# Reading a nanobody interface on a HicB antitoxin

An aspartate on one of the target's strands draws hydrogen bonds from the backbone of the nanobody's CDR2 loop. The target is a type II toxin-antitoxin system HicB family antitoxin from Aerococcus sanguinicola. Nothing here is measured: every structure and every effect on binding is predicted.

Target sequence: MKKLIYPCLIREEDNVYYAEFPDFESCFTDGETFDEAVANAKDLLEGILVVYAKQGKDFPVASRVHGSEEARMVLLEGNLD

Starting nanobody sequence: QVQLQESGGGLVQPGGSLRLSCAASGSSISDYNMGWYRQAPGKQRELVAAIGRYGATKYADSVKGRFTISRDNAKNTVYLQMNSLKPEDTAVYYCTALDLPTLEDYWGQGTQVTVSS

Predicted structure:
């Protein structure tokens, strides 16, 4: 089992939560709550990692990003099973 | 499978406005993350704006405050309102959809936007 950890930036705007992974192009989702956005982001990350593995692509090196007043950073683990 | 068709491009003077539309068919866009990309001649494509299933938005820094993405799931359509247009906005604009259950992405054929005096 291979575990990969990536930063996910989450911001709230108008009661919707936007979640994105700076290390993956066009890799974003949202949710109606912070917890929903985190859950959706974890599902998205695991799906993208499966696609990368099937395509034989190298996984990106995780960026060093920090949270701000506008966006919280959460480290999310994707599990390739 | 969703099919995407852009419209609303054209020639406009600097400072002008255009509204792009992206009509989807074949599937409802309600479960898709939608977006607009652009590609100028000789350059790599770049994300312009994205909107999630619940309406969260993201914009490229170069268009913040000037462009607005929106979606109307009942009309199966996504829009890009482009204000205060500049020559550097000249590009082919592509509508995109990411199907979250399958992680497949879909692209329209593009619409040309030209900003020139």
């Amino acid at each position: 089992m291979k575990k990969l950890i990536y930063p996910c930036l989450i911001r709230e705007e108008d009661n919707v939560y936007y979640a994105e992974f700076p290390d993956f192009e066009s890799c974003f989702t949202d949710g109606e709550t912070f917890d929903e956005a985190v859950a959706n982001a974890k599902d998205l990350l695991e799906g993208i990692l499966v696609v990368y593995a099937k395509q034989g692509k190298d996984f990106p090196v995780a960026s060093r990003v920090h949270g701000s007043e506008e966006a919280r950073m959460v480290l999310l683990e994707g599990n390739l099973d | 499978q969703v099919q995407l068709q852009e419209s609303g491009g054209g020639l406009v003077q600097p400072g002008g406005s255009l509204r792009l539309s992206c009509a989807a068919s074949g599937s409802s866009i309600s479960d898709y993350n939608m977006g607009w990309y652009r590609q100028a001649p000789g350059k790599q494509r770049e994300l312009v704006a994205a909107i999630g299933r619940y309406g969260a938005t993201k914009y490229a820094d170069s268009v913040k405050g000037r462009f607005t993405i929106s979606r109307d799931n009942a009309k199966n359509t996504v829009y890009l309102q482009m204000n205060s247009l500049k020559p550097e906005d000249t590009a082919v604009y592509y509508c995109t959809a990411l199907d979250l259950p399958t992680l497949e992405d879909y692209w329209g054929q593009g619409t040309q936007v030209t900003v020139s005096s």

Numbering runs sequentially along each chain, with no antibody scheme. The aspartate is the target's D30, and nearby strands carry its Y18, E20 and F28. A target helix presents L44, G47, I48 and V51 toward CDR3. Each mutant is made from the current lead and compared with it, and all edits are in the binder.

## The helix face and CDR2

Which direction does predicted binding move with L103→A? Upward. In CDR3, leucine lies against the target's G47, I48 and V51, while alanine keeps G47 and I48 and gives up V51. The lost contact does not explain the gain, though a short side chain may sit more easily against the helix where glycine leaves it flat. This mutant becomes the current lead.

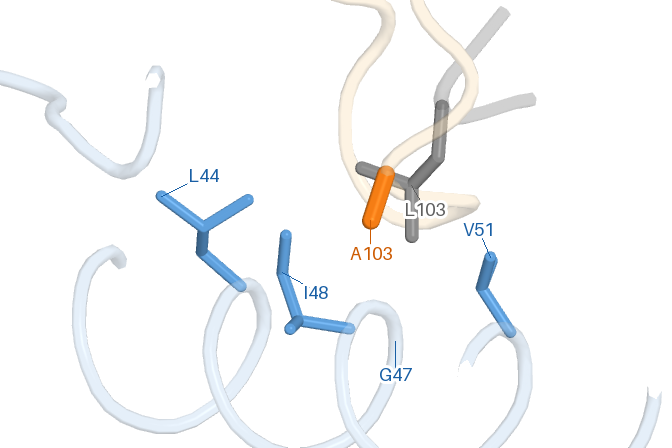
L103→A beside target L44, G47, I48 and V51, with the old side chain gray, the new one orange and target residues blue. These views use one predicted model apiece and draw its polar contacts as dashes; the discussion ignores those that don't recur across predictions.

Would you expect Y54→W with L100→G to loosen the binder's hold? No, the pair is predicted to tighten it. In CDR2, tryptophan keeps tyrosine's backbone hydrogen bond to the target's D30 and still covers D30, G31 and E32, but trades a hydrogen bond with E36 for one with E32. In CDR3, leucine rests on the target's L44, whereas glycine only grazes D43 and L44. Neither edit can be credited alone, and both are carried forward.

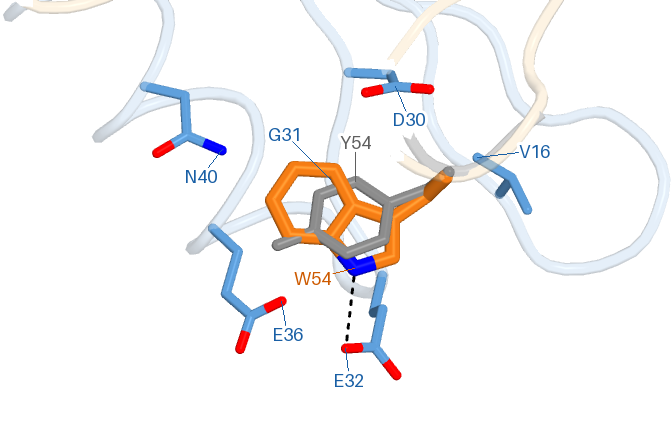
Y54→W near target D30, G31, E32 and E36.

Is K58→E likely to hurt the interaction? Yes, it is predicted to hurt badly. This CDR2 lysine lies against the target's Y18 and forms a salt bridge with E20. With glutamate, the binder has no reliable modelled placement. Turning an attractive pair of charges into a repulsive one is a plausible cause, and lysine stays.

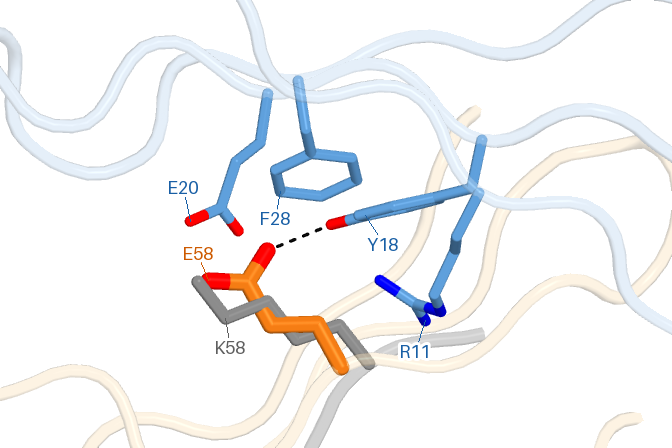
K58→E near target R11, Y18 and E20.

Is I51→F with A103→Y a favourable change? No, it is computed to be strongly unfavourable. Binder position 51 in CDR2 goes from brushing the target's F28 to making no lasting contact, while tyrosine at 103 gains L44 and loses I48. Elsewhere, W54 reaches the target's N40, but the hydrogen bonds from W54 to E32 and from T57 to R11 vanish. The binder's L98 also leaves L44, and its K58 nears the like-charged target R11. Bulk at the helix may be shifting the binder, although the edits cannot be separated. Both are dropped.

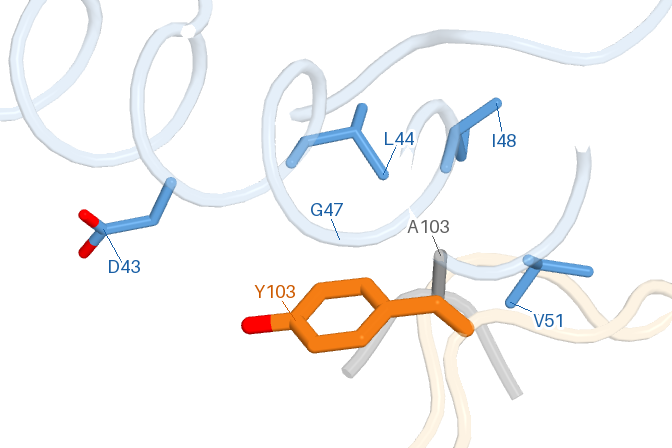
A103→Y beside target L44, G47, I48 and V51.

Where does modelled binding go with W54→G and A103→L? Sharply downward, with no dependable arrangement of the complex. Glycine removes the ring that covers the target's D30, G31 and E32, and probably makes CDR2 floppier. Leucine at 103, facing the helix, has already fared worse than alanine, so both edits may contribute. The current lead stands.

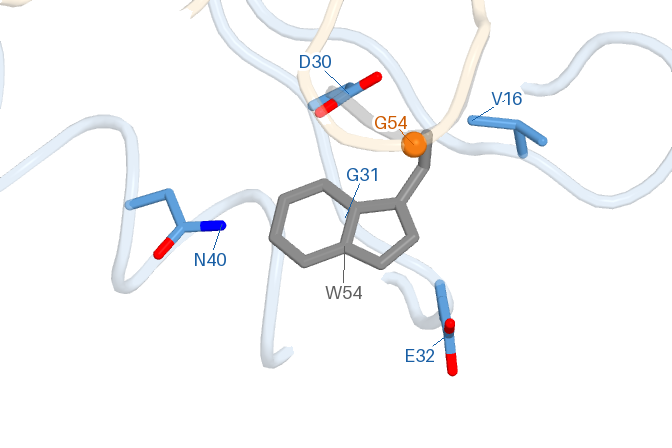
W54→G near target D30, G31 and E32.

## CDR2 along the strands

Should A56→Y loosen the hold? Yes, the prediction is a much looser one. This CDR2 alanine nestles among the target's V16, Y18 and D30, with its backbone hydrogen-bonded to D30. The tyrosine mutant finds no convincing position on the target, presumably because a ring cannot fit in a space that suits a methyl group. Alanine is retained.

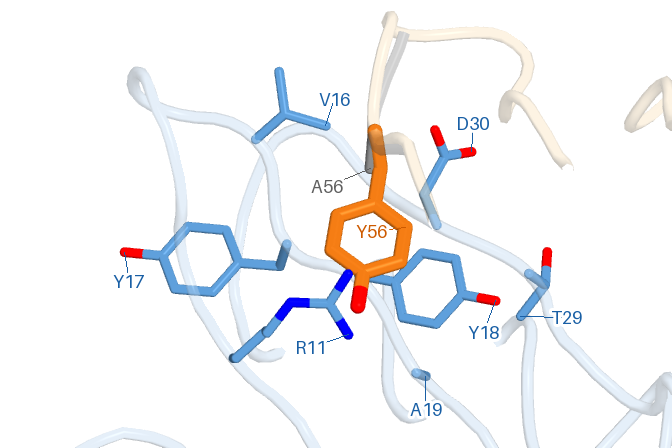
A56→Y laid onto the earlier design's pose, near target V16, Y18 and D30.

Is W54→R with A103→L likely to harm the interaction? Yes, severely, according to the prediction. Arginine keeps the backbone bond to the target's D30 and the contacts with D30, G31 and E32, and forms salt bridges with E32 and E36. Leucine adds L44 and V51 to alanine's helix contacts. These additions do not explain the decline. Exposed salt bridges may be poor compensation for a rigid ring, but leucine could also be responsible. Neither edit is kept.

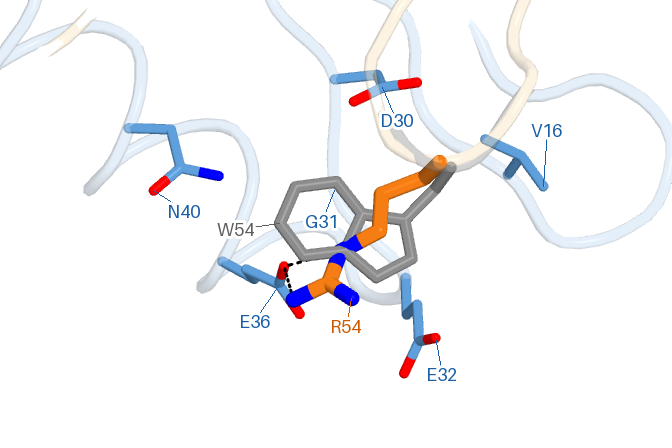
W54→R near target D30, G31, E32 and E36.

Does I51→Y count as favourable for binding? Yes, it is predicted to be favourable. Isoleucine only skims the target's F28, and tyrosine makes no persistent target contact. Meanwhile the binder's A50 settles against the target's Y18, and W54 loses its hydrogen bond to E32. The benefit seems indirect, perhaps through the way CDR2 is supported. It also cautions against blaming the earlier phenylalanine merely for being aromatic. This mutant is now the current lead.

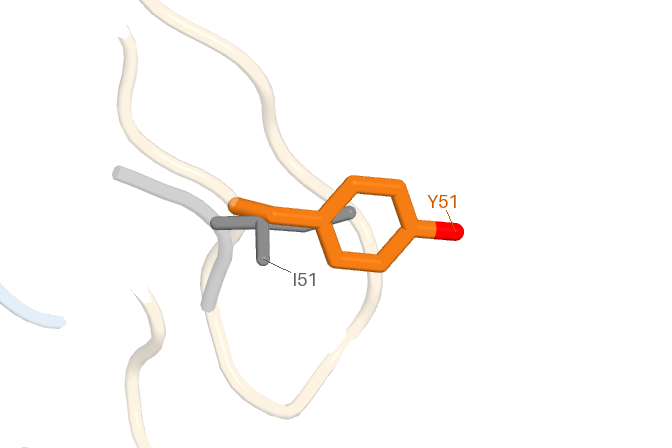
I51→Y, with no target residue close enough to be drawn.

With Y51 in place, which way does computed binding move with W54→R and A103→L? Far downward. The current lead has W54 over the target's D30, G31 and E32, and A103 against G47 and I48. This time the mutant has no trustworthy placement from which to read new contacts. The pair fares poorly in both backgrounds and is again set aside.

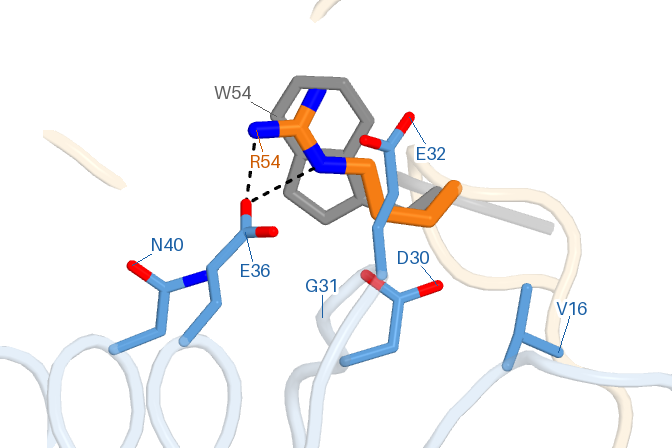
W54→R near target D30, E32, E36 and N40.

## Polar contacts across the site

Would you expect G100→R to weaken the hold? Yes, it is predicted to weaken it. Glycine in CDR3 hardly reaches the target's D43 and L44. Arginine lies against N40, hydrogen-bonds to it and forms a salt bridge with D43, so the contacts alone do not account for the result. The loop may benefit from glycine's small size or backbone freedom. Glycine remains.

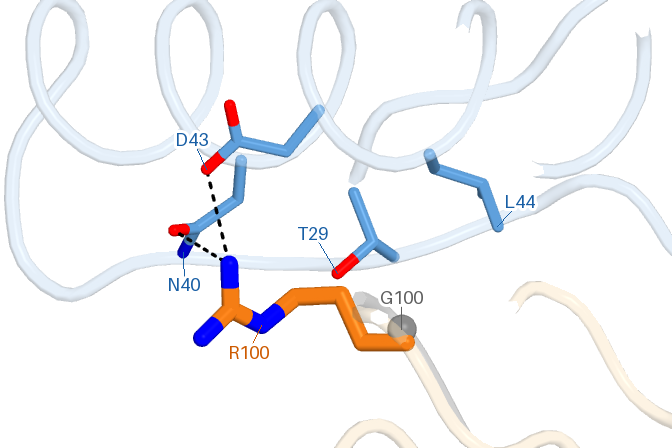
G100→R near target N40, D43 and L44.

Is N33→R likely to damage the interaction? Yes, the predicted damage is large. This CDR1 asparagine sits against the target's F28 and T29, hydrogen-bonding to the F28 backbone and to T29. With arginine, the complex cannot be modelled with confidence. A compact amide can both donate and accept hydrogen bonds at close range, which a long, charged side chain probably cannot reproduce here. The edit is discarded.

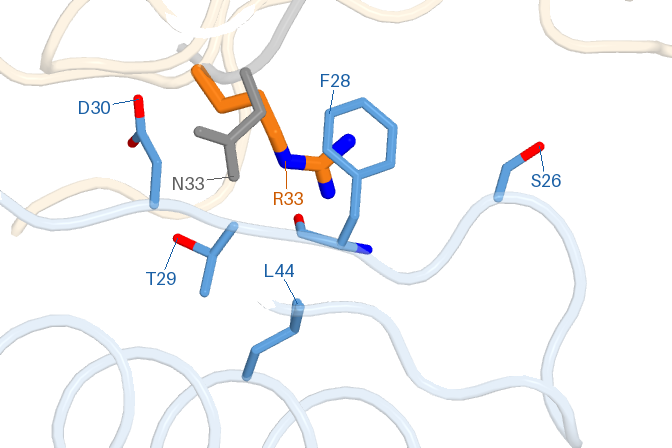
N33→R near target F28, T29 and D30.

Is K58→N a favourable edit? No, it is modelled as very unfavourable. Lysine's contact with the target's Y18 and its salt bridge to E20 give way to an uncertain placement of the whole binder. Asparagine brings no negative charge, so repulsion alone cannot explain both mutants at this position. Lysine's reach and positive charge appear to matter, and it is kept.

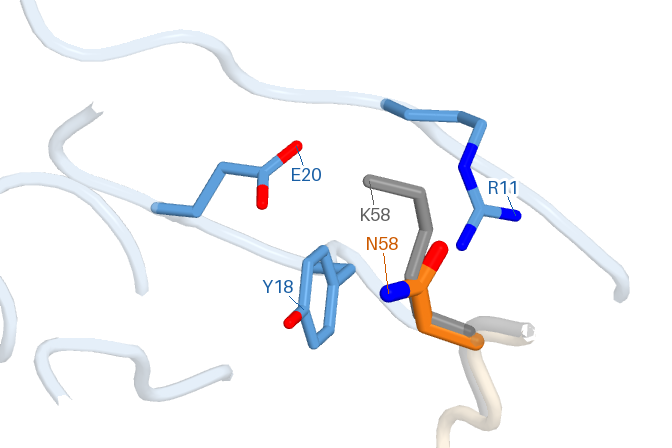
K58→N laid onto the earlier design's pose, near target R11, Y18 and E20.

In which direction do G55→N and P101→R take predicted binding? Upward. In CDR2, asparagine preserves glycine's backbone hydrogen bond to the target's D30. In CDR3, arginine, like proline, only brushes D43 and G47. The new contact is elsewhere, between the binder's L98 and the target's F28. A small adjustment of the loops could be responsible, but neither edit is isolated. Both join the current lead.

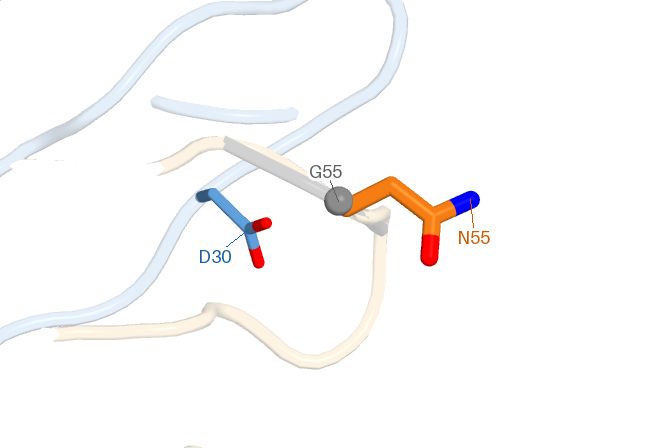
G55→N beside target D30.

## The rim and the nonpolar patch

Would T57→A loosen the binder's grip? Yes, it is expected to loosen. In the current lead, this CDR2 threonine lightly touches the target's R11 and E13, and alanine keeps only the faint contact with E13. So small a loss explains little. Threonine's branched side chain may help hold the local backbone in shape, and it stays.

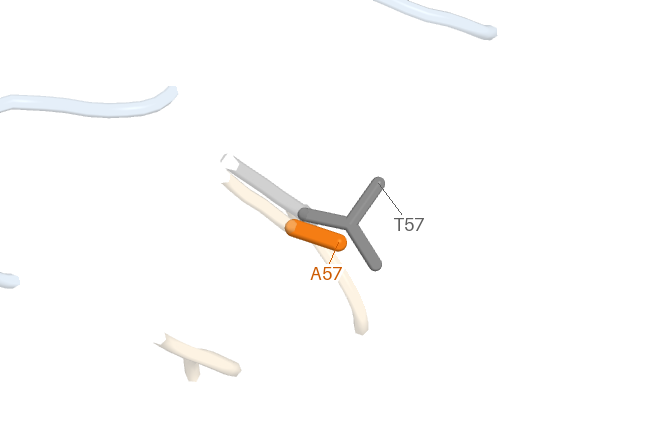
T57→A, with no target residue near enough to be drawn.

Are N33→S and T102→S together likely to hurt? Yes, they are predicted to hurt greatly. Serine at 33 still touches the target's F28 but loses the contact with T29 and the hydrogen bonds to both. In CDR3, serine at 102 skims G47 and V51 just as threonine does. The binder's L98 also slips off F28. The lost bonds make position 33 the likelier cause, in keeping with the arginine mutant, though the pair cannot prove it. Neither edit is adopted.

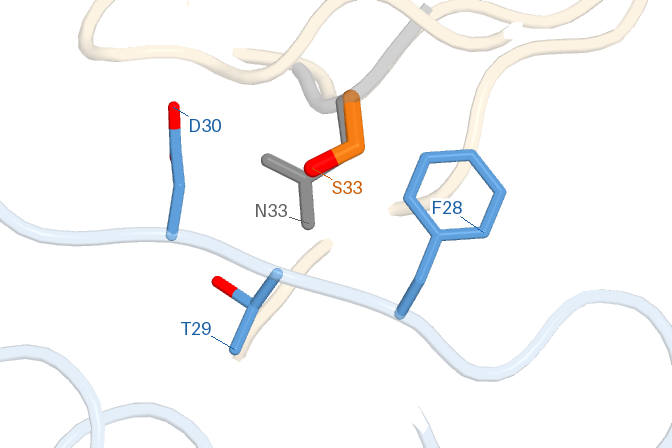
N33→S near target F28, T29 and D30.

Is L98→W favourable for binding? No, the prediction is markedly unfavourable. This CDR3 leucine fits against the target's C27, F28 and L44, a nonpolar patch between strand and helix. Tryptophan leaves the binder without a credible modelled position. It is hydrophobic too, so its size and flat shape are the probable obstacles. Leucine is retained.

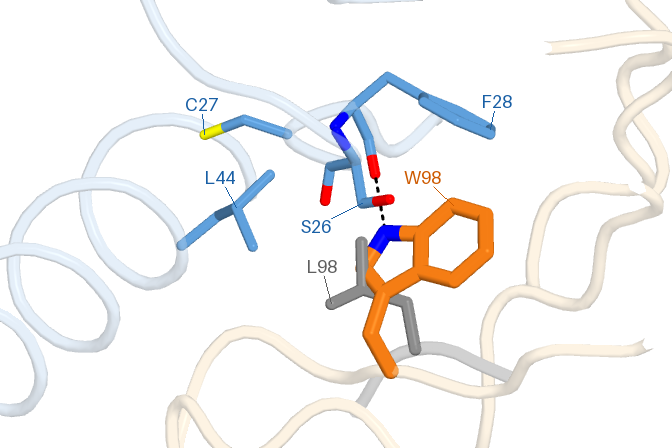
L98→W near target C27, F28 and L44.

Which way does computed binding move with A103→P? Steeply downward. Proline keeps alanine's contacts with the target's G47 and I48 and adds L44, but the binder's L98 loses F28. Its ring restricts the backbone and may pull CDR3 out of its preferred shape. The current lead is unchanged.

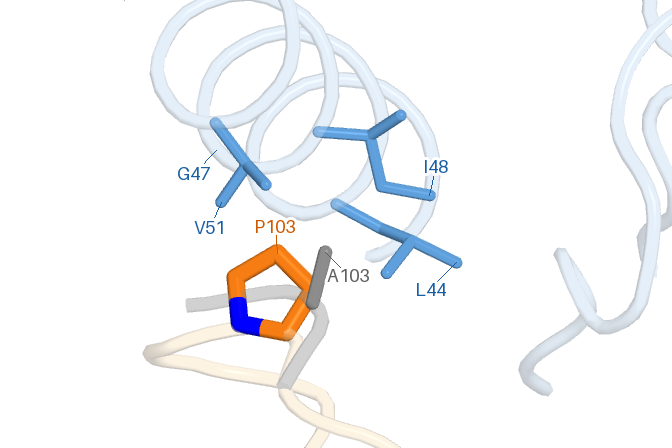
A103→P beside target L44, G47, I48 and V51.

## The assembled interface

The best design overall carries I51→Y, Y54→W, G55→N, L100→G, P101→R and L103→A. It is predicted to bind far better than the starting nanobody, and its interface is modelled with confidence.

Final sequence: QVQLQESGGGLVQPGGSLRLSCAASGSSISDYNMGWYRQAPGKQRELVAAYGRWNATKYADSVKGRFTISRDNAKNTVYLQMNSLKPEDTAVYYCTALDGRTAEDYWGQGTQVTVSS

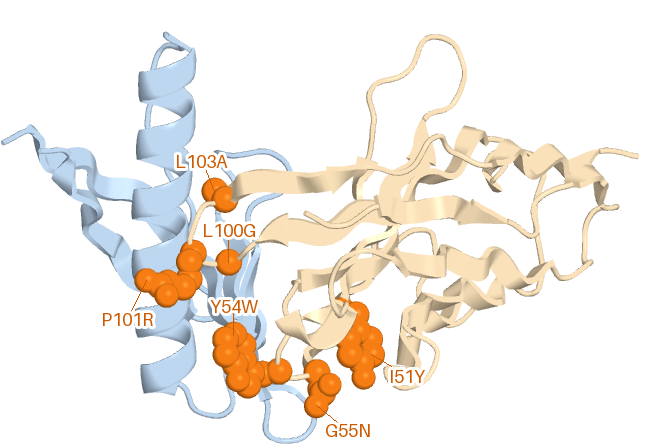
The whole final complex, with the target pale blue, the binder pale orange and side chains that differ from the start as orange spheres.

## What this target wants

Along the strands, the predictions favour a close-fitting CDR2, with the backbone of binder residues 53 to 56 hydrogen-bonded to the target's D30. They favour a broad aromatic at 54 over the target's G31 and E32, a small alanine at 56, and lysine at 58 to pair with the target's E20. Asparagine at 33 supplies short-range hydrogen bonds to the target's F28 and T29. Tyrosine at 51 and threonine at 57 seem to help indirectly. The framework adds Y37 against the target's S26 and R45 paired with E25, though no mutant tests them.

Toward the helix, the predictions favour leucine at 98 on the target's C27, F28 and L44, alanine at 103 against G47 and I48, and glycine over arginine at 100. They disfavour bulky rings at 56 and 98, larger or constraining residues at 103, arginine at 33, and loss of the positive charge at 58. Extra contacts, even salt bridges, do not guarantee better predicted binding on this surface, where a close fit appears to count for more.